# Design review: a three-helix minibinder against ComK

The target is the competence protein ComK from Oceanobacillus, possibly a single domain of it.

Target sequence: MNEFKSDYIPTRETMALLPYTPLGDTSLVIEHNEQFIVRKSPIELIKKACLENHSTYDGRRDAVVYQTGYKRKVPIPINPGSDLYSFPTHSTTDPHCSWLFYHSISNIKPASGLTNPQLRTIITFHNGKQIPIDISYYTLKKQMGRTLTCIFVFSSEGREMLISR

Starting binder, 88 residues: MDEEAERRDRLSEEISRAHLEVKRELLGSEDFKAMVAALAQVKAGAPGGSPEIRANRERGLQRVRELADKWEAKLERRLEEAERRARR

This is the structural model for those sequences.
Amino acid sequence: MNEFKSDYIPTRETMALLPYTPLGDTSLVIEHNEQFIVRKSPIELIKKACLENHSTYDGRRDAVVYQTGYKRKVPIPINPGSDLYSFPTHSTTDPHCSWLFYHSISNIKPASGLTNPQLRTIITFHNGKQIPIDISYYTLKKQMGRTLTCIFVFSSEGREMLISR
Amino acid sequence: MDEEAERRDRLSEEISRAHLEVKRELLGSEDFKAMVAALAQVKAGAPGGSPEIRANRERGLQRVRELADKWEAKLERRLEEAERRARR
Repeated sequence: MNEFKSDYIPTRETMALLPYTPLGDTSLVIEHNEQFIVRKSPIELIKKACLENHSTYDGRRDAVVYQTGYKRKVPIPINPGSDLYSFPTHSTTDPHCSWLFYHSISNIKPASGLTNPQLRTIITFHNGKQIPIDISYYTLKKQMGRTLTCIFVFSSEGREMLISR
Repeated sequence: MDEEAERRDRLSEEISRAHLEVKRELLGSEDFKAMVAALAQVKAGAPGGSPEIRANRERGLQRVRELADKWEAKLERRLEEAERRARR
């Protein structure tokens, strides 16, 4: 369960990339059927996912900024054709920043009764796994809405309509 | 494959279906057209433009947020239904 890997390429099985250490240089990777530790930061793994899907992180980010006007915590359409979208929970330079994969999330709810009051939201993934996270429910809900906008904008149907206007 | 693994697979399939259904509903809706119009307002506004230009861009951003919140709520309800369908 605490196996350490030196590298990893996010795929459609990836549900979350969580910072594993306070320095943010190591990730806990949560997939549908397993989890493990990678000696790369969550943002490094996102950048690698973009390259594996034939683009750069900066190119994907710039396209979202252009289409939506978002400027911080920008959701990333890693591969729209495969419904692979991820969004950050904090500033992307924050060592506490996690990257969540939109289609892996079944619901979110405010946390209550947890020992750690900094953990304000519980995420339930489509495999039933739950994780607590240190972001407010309303902030996370906003990020999910922004990611939904990106999904629509970067779909072939959405792109076609935006161009034809 | 045990019962827990089968339950996880059914849930995953229902979640995927819910996302697809909501996306199709959005793309066929008047809200989609409204969202496209709002995004056009955002793109037409330049940072650092006149007060009127900046205000119009901000109205577009606010409208996009309102529509996204509405459709996220719709997706949330659909995902709750999907969870119920995945149970025996």

No binding experiment stands behind this document; every structure and every effect described is a computed prediction.

## 1. p.Val36Ala

The first trial makes the substitution p.Val36Ala in helix 2 of the binder. It ranks better than the parent sequence and is carried forward.

In the parent sequence, Val36 rests against the target's Phe152, Met161, Leu162 and Arg165. Alanine keeps only the Met161 contact, so the gain does not come from more contact at this position. Nearby, the binder's Phe32 now also touches the target's Glu157, and Glu72 in helix 3 reaches Tyr102 and Gly145. One plausible inference is that the smaller side chain relieves crowding and lets its neighbors settle closer.

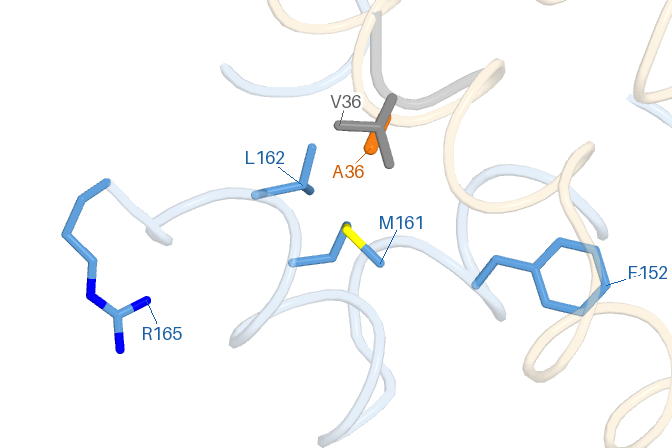
p.Val36Ala in close-up, with the old side chain in gray, the new one in orange and the target's Phe152, Met161, Leu162 and Arg165 in blue. Dashes in these pictures mark polar contacts in a single prediction; a bond that most other predictions lack is treated as absent in the text.

## 2. p.Ala46Gln

This trial places p.Ala46Gln further along helix 2. The substitution is predicted to boost binding, and it joins the parent sequence.

Ala46 has no lasting contact with the target. The side chain of Gln46 forms a hydrogen bond to the backbone of the target's Tyr66. In helix 1, the binder's Asp9 also gains a hydrogen bond to His32 of the target, and Leu11 meets Asn127. The likely reason for the gain is that a polar side chain, unlike alanine's methyl group, can satisfy an exposed backbone group.

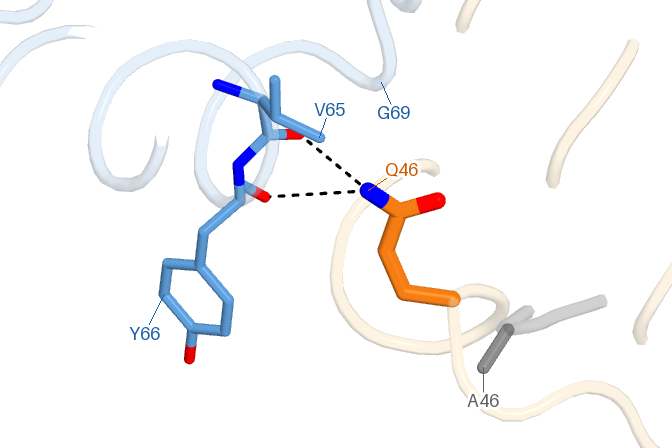
p.Ala46Gln in close-up, with the target's Val65, Tyr66 and Gly69.

## 3. p.Val42Met/p.Glu76Asp

Two substitutions arrive together here: p.Val42Met in helix 2 and p.Glu76Asp in helix 3. The pair is predicted to be strongly harmful, and the parent sequence stands.

Val42 only grazes the target's Thr68 and Gly69, whereas Glu76 forms a salt bridge with Lys141. With both changes in place, the binder can no longer be placed on the target with confidence, so there are no reliable new contacts to compare. Aspartate keeps the negative charge but is shorter than glutamate, which may weaken its reach to Lys141. The trial cannot say which substitution does the damage.

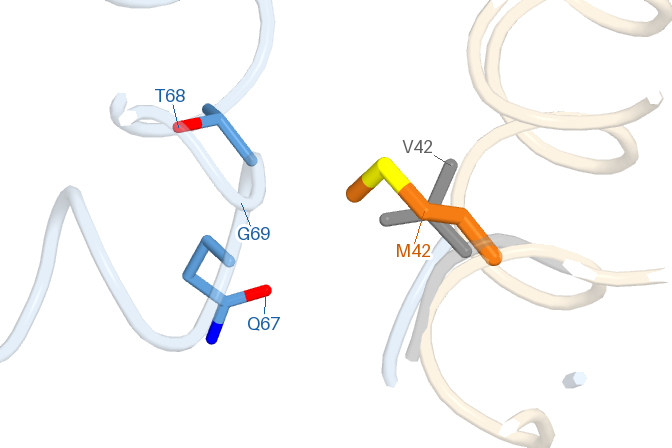
p.Val42Met in close-up, with the target's Gln67, Thr68 and Gly69.

## 4. p.Arg8Ile

Near the start of helix 1, this trial tests p.Arg8Ile. Predicted affinity falls, and the substitution is not kept.

Both the old and the new side chain lie against the target's Asn127. The only contact lost is a neighboring one, between the binder's Ser12 and His126 of the target. Isoleucine is purely hydrophobic, so it probably suits the polar Asn127 less well than arginine does.

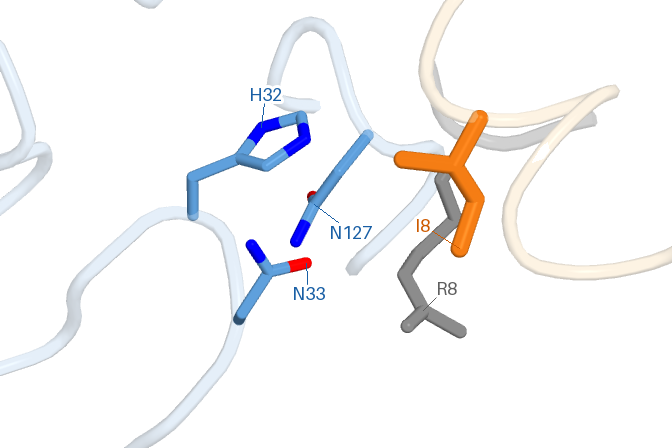
p.Arg8Ile in close-up, with the target's His32, Asn33 and Asn127.

## 5. p.Phe32His

The substitution p.Phe32His falls at the beginning of helix 2. It ranks far worse than the parent sequence, which stays unchanged.

Phe32 touches the target's Phe152, Glu157, Gly158 and Met161; histidine retains only Phe152 and Met161. Elsewhere, the binder's His19 gains a hydrogen bond to the backbone of Ile105, but Leu11 loses His126 and Asn127, and Leu75 loses Tyr102. A polar ring is probably a poor match for the hydrophobic side chains of Phe152 and Met161.

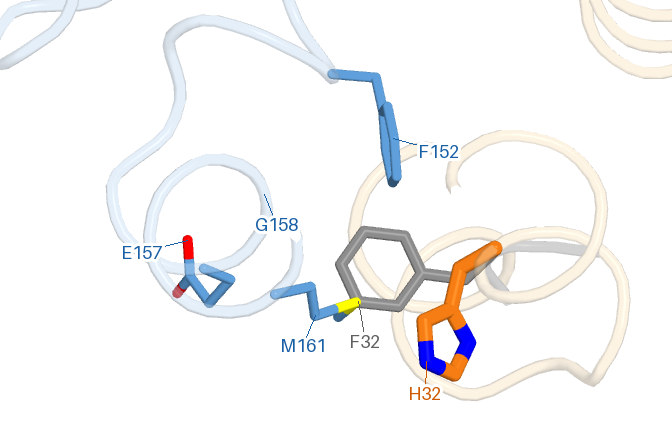
p.Phe32His in close-up, with the target's Phe152, Glu157, Gly158 and Met161.

## 6. p.Leu75Phe

In helix 3, this trial introduces p.Leu75Phe. The substitution is predicted to diminish binding and is left out.

Leu75 sits against the target's Tyr102. The phenylalanine turns up against Leu148 instead. Gln46 of the binder gains contact with Tyr66, but helix 1 loosens: Ser12 loses His126, Ile15 loses Ser106 and His19 loses His103. The extra bulk of the aromatic ring may be hard to fit here without disturbing the helix next door.

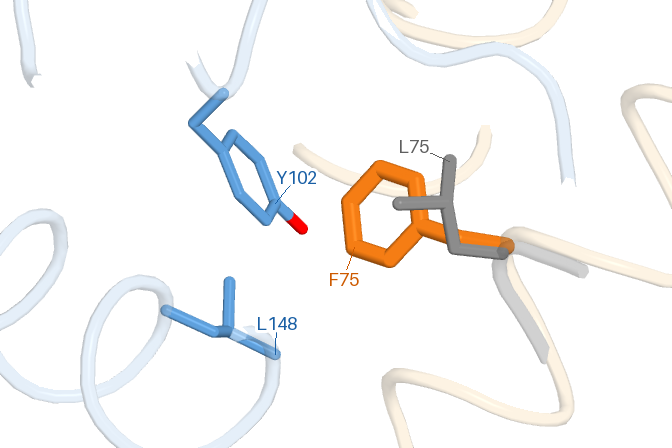
p.Leu75Phe in close-up, with the target's Tyr102 and Leu148.

## 7. p.Phe32Gly

Position 32 is changed again, this time by p.Phe32Gly. Predicted affinity rises, and glycine enters the parent sequence.

The contacts made by Phe32 with the target's Glu157 and Gly158 vanish, and those with Phe152 and Met161 shrink to a graze. The binder's Ala36 picks up Phe152, while Asp9 loses its hydrogen bond to His32 and Leu11 loses His126 and Asn127. On balance contacts are lost, so they do not explain the gain. At most, the result suggests that this spot can do without a large side chain.

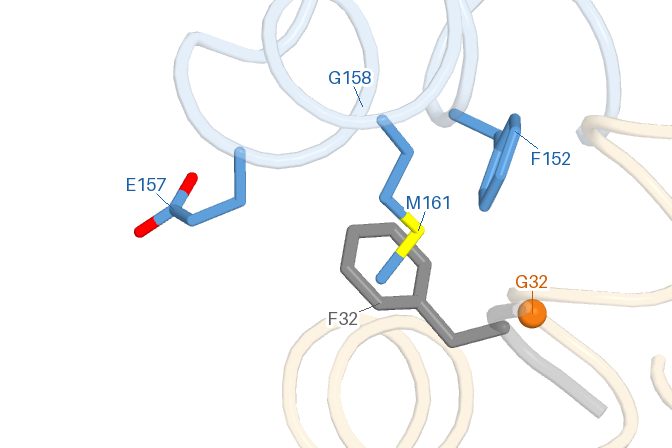
p.Phe32Gly in close-up, with the target's Phe152, Glu157, Gly158 and Met161.

## 8. p.Ala37Pro

The next substitution, p.Ala37Pro, lies within helix 2. It is predicted to be severely harmful, so alanine remains.

Both residues merely graze the target's Arg165. Around them, contacts are traded: the binder's Arg8 gains a hydrogen bond to Asn33, Leu39 exchanges Thr149 for Val153, and Trp71 gains Phe152, while Leu26 and Ala36 both lose Phe152. The probable cause lies in the binder itself, since proline disrupts a helix when placed inside one.

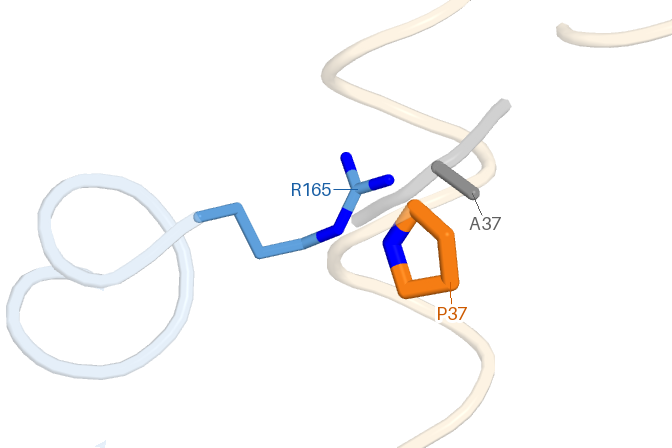
p.Ala37Pro in close-up, with the target's Arg165.

## 9. p.Leu61Phe

This trial enlarges a helix 3 side chain through p.Leu61Phe. It ranks about level with the parent sequence and is not adopted.

Leu61 just reaches the target's Thr68. Phenylalanine settles against Gly69 instead, and no other contact changes. Glycine has no side chain to offer the ring, which may be why the added hydrophobic surface brings no predicted benefit.

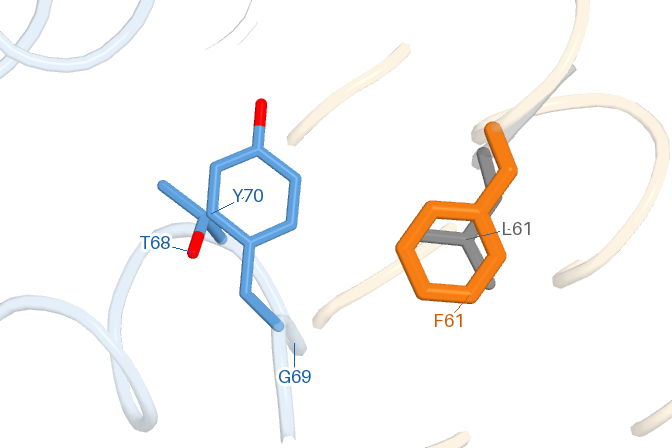
p.Leu61Phe in close-up, with the target's Thr68, Gly69 and Tyr70.

## 10. p.Val42Ile

Position 42 in helix 2 returns, now alone, as p.Val42Ile. The substitution is predicted to be harmless, with no real change in rank, and valine stays.

Valine and isoleucine both lie at the edge of the target's Thr68 and Gly69, touching them only lightly. The binder's Leu39 swaps Thr149 for Val153. The two side chains are similar in shape and equally hydrophobic, which fits the flat result. It shows that a slightly larger residue is tolerated here, but it does not settle what methionine did in the earlier pair.

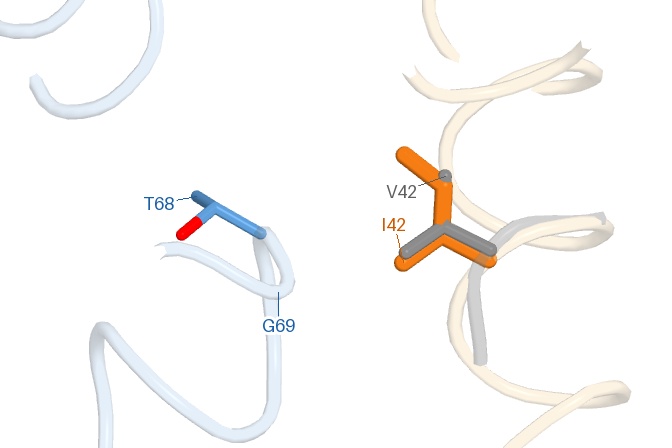
p.Val42Ile in close-up, with the target's Thr68 and Gly69.

## 11. p.Leu75Phe, with Gly32 in place

The substitution p.Leu75Phe is tried once more, now on a parent sequence that carries Gly32. Predicted affinity falls sharply, and leucine is retained.

This time the phenylalanine stays against the target's Tyr102, just as Leu75 does. The one recorded loss is the contact between the binder's Arg65 and Lys142. Keeping Tyr102 is therefore not enough to rescue the change. As before, the larger ring is probably the difficulty, though the contacts alone do not account for so large a drop.

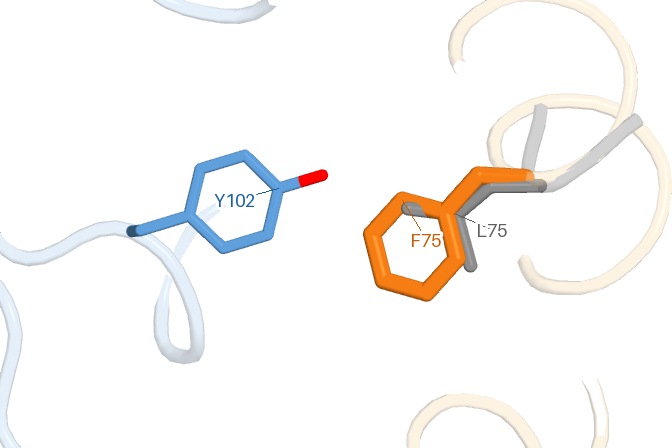
p.Leu75Phe in close-up, on the parent sequence with Gly32, with the target's Tyr102.

## 12. p.Arg65Asp

In helix 3, p.Arg65Asp reverses a charge. It ranks about the same as the parent sequence, which is kept.

Arg65 lies along the target's Lys142 even though both are positively charged. Aspartate carries the opposite charge but is shorter, and it barely reaches the lysine. Relief from the like charges may be offset by the lost contact.

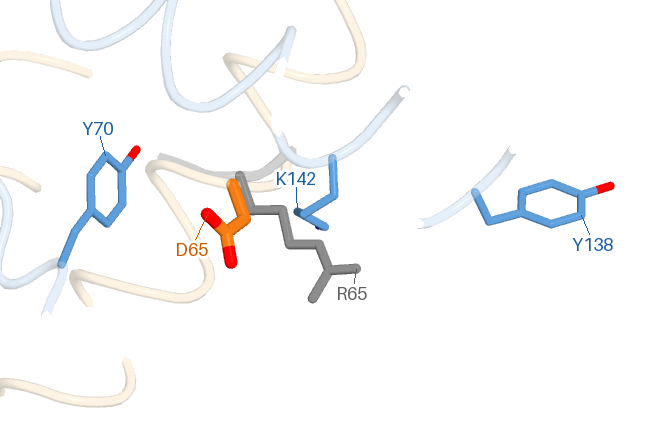
p.Arg65Asp in close-up, with the target's Tyr70, Tyr138 and Lys142.

## 13. p.Ala37Leu

Helix 2 is altered at position 37 by p.Ala37Leu. The predicted effect is neutral, and alanine stays in the parent sequence.

The slight touch between Ala37 and the target's Arg165 disappears, and leucine finds no lasting partner. The position therefore appears to contribute little directly. Leucine, unlike proline, is at home in a helix, which fits the different outcomes of the two substitutions.

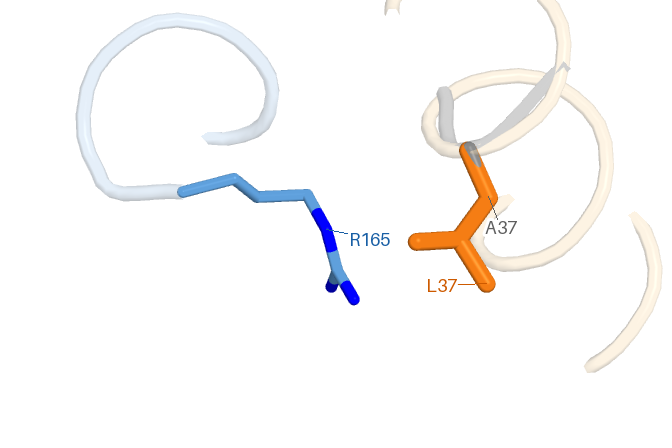
p.Ala37Leu in close-up, with the target's Arg165.

## 14. p.Lys43Glu

This trial reverses the charge at another helix 2 position with p.Lys43Glu. The substitution is predicted to diminish binding greatly, and lysine is kept.

Lys43 lies against the target's Tyr66 and Gln67 and hydrogen-bonds to Gln67. Glutamate holds no steady contact with the target, and the binder's Glu72 loses Tyr102 as well. The shorter, negatively charged side chain seems unable to replace what lysine provides.

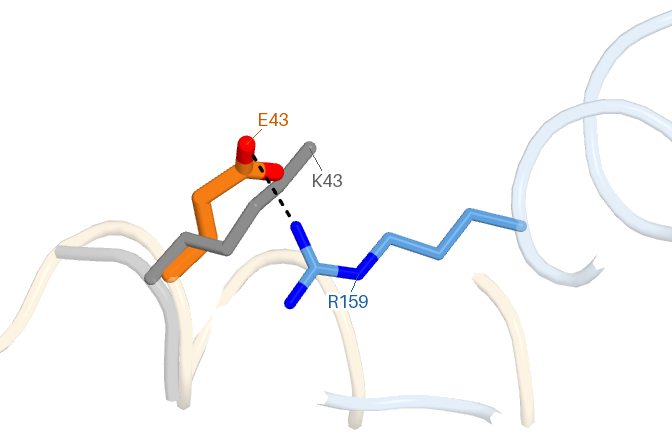
p.Lys43Glu in close-up, with the old binder laid onto the new pose and the target's Arg159 shown.

## 15. p.Leu27Ala/p.Glu72Gln

Two substitutions are combined: p.Leu27Ala in helix 1 and p.Glu72Gln in helix 3. Together they rank better than the parent sequence, and both are carried forward.

Leu27 touches the target's Phe152 and Glu157; alanine keeps only Glu157. Gln72 preserves the hydrogen bond to Tyr102 and the contact with Met144, but gives up Gly145 and Leu148. Ala36 also loses Phe152. In return, the binder's Lys23 gains Ser155 and Glu157, and Arg24 gains Glu157. Attraction between these basic residues and the acidic Glu157 may contribute to the gain, but the trial does not separate the two substitutions.

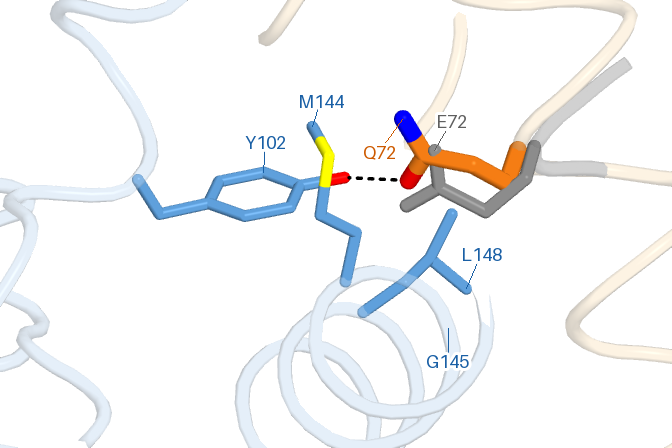
p.Glu72Gln in close-up, with the target's Tyr102, Met144, Gly145 and Leu148.

## 16. p.Leu61Phe, with Ala27 and Gln72 in place

The substitution p.Leu61Phe is repeated on the updated parent sequence. Its rank is again essentially unchanged, and leucine stays.

Phenylalanine once more trades a light touch on the target's Thr68 for contact with Gly69. This time the binder's Gln46 loses both its hydrogen bond to the backbone of Tyr66 and its contact with that residue. The new aromatic contact may compensate for that loss, but the evidence is thin.

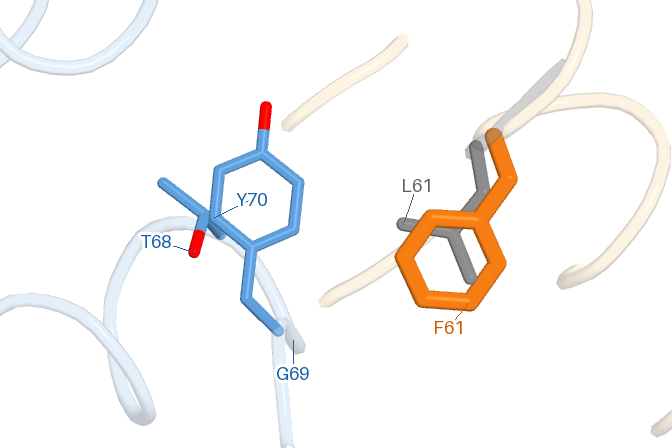
p.Leu61Phe in close-up, on the parent sequence with Ala27 and Gln72, with the target's Thr68, Gly69 and Tyr70.

## 17. p.Lys23Arg

In helix 1, p.Lys23Arg exchanges one basic residue for another. It is predicted to be harmless but no improvement, so lysine remains.

Lys23 forms a salt bridge with the target's Asp83 and lies against Ser155 and Glu157. Arginine keeps the Asp83 bridge and the Ser155 contact, and adds a salt bridge with Glu157. Since both side chains carry the positive charge this acidic site favors, a similar rank is unsurprising.

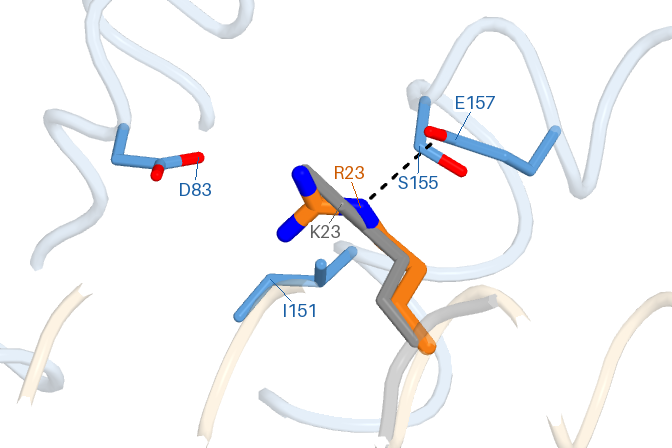
p.Lys23Arg in close-up, with the target's Asp83, Ile151, Ser155 and Glu157.

## The final design

The best design is the parent sequence as it stands after p.Leu27Ala/p.Glu72Gln. It also carries p.Val36Ala, p.Ala46Gln and p.Phe32Gly, and it ranks far better than the starting binder.

Final binder: MDEEAERRDRLSEEISRAHLEVKRELAGSEDGKAMAAALAQVKAGQPGGSPEIRANRERGLQRVRELADKWQAKLERRLEEAERRARR

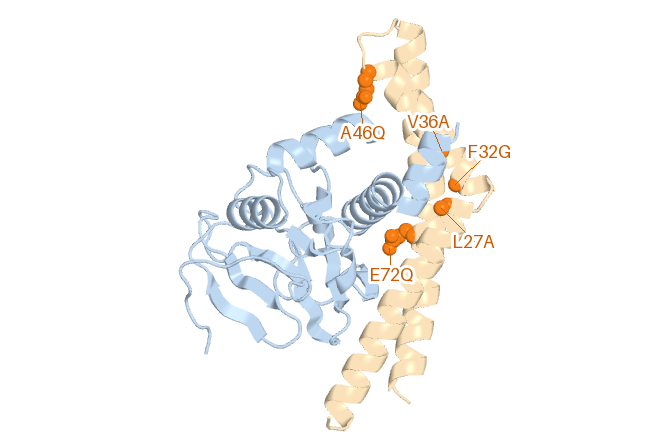
The whole final complex, with the target in pale blue, the binder in pale orange and the side chains that differ from the start as orange spheres.

## What this target wants from a binder

The predictions favor a basic start to the interface in helix 1. Lys23 and Arg24 face the target's acidic Asp83 and Glu157, and either lysine or arginine serves at position 23. Arg8 is also better left alone than replaced by isoleucine.

Helix 2 needs hydrophobic contact with the target's Phe152 and Leu162, which Leu39 supplies in the final model, with Met35 also meeting Phe152. Yet more bulk is not always better: alanine is preferred to valine at position 36, and glycine to phenylalanine at 32, where histidine fares badly. Further along, the predictions favor lysine at 43, beside Tyr66 and Gln67, and glutamine at 46, where it can bond to the target's backbone. Glutamate at 43 and proline at 37 are best avoided.

In helix 3, leucine suits position 75 against Tyr102, and phenylalanine is disfavored there on both parent sequences tried. Gln72 keeps a hydrogen bond to Tyr102, but its benefit is not separated from that of Ala27. Glu76 pairs with Lys141 and looks worth keeping, although its only substitution came alongside one at position 42.

Positions 42, 61 and 65 tolerate the single substitutions tried without clear gain, as does 37 with leucine. Future effort is probably better spent elsewhere.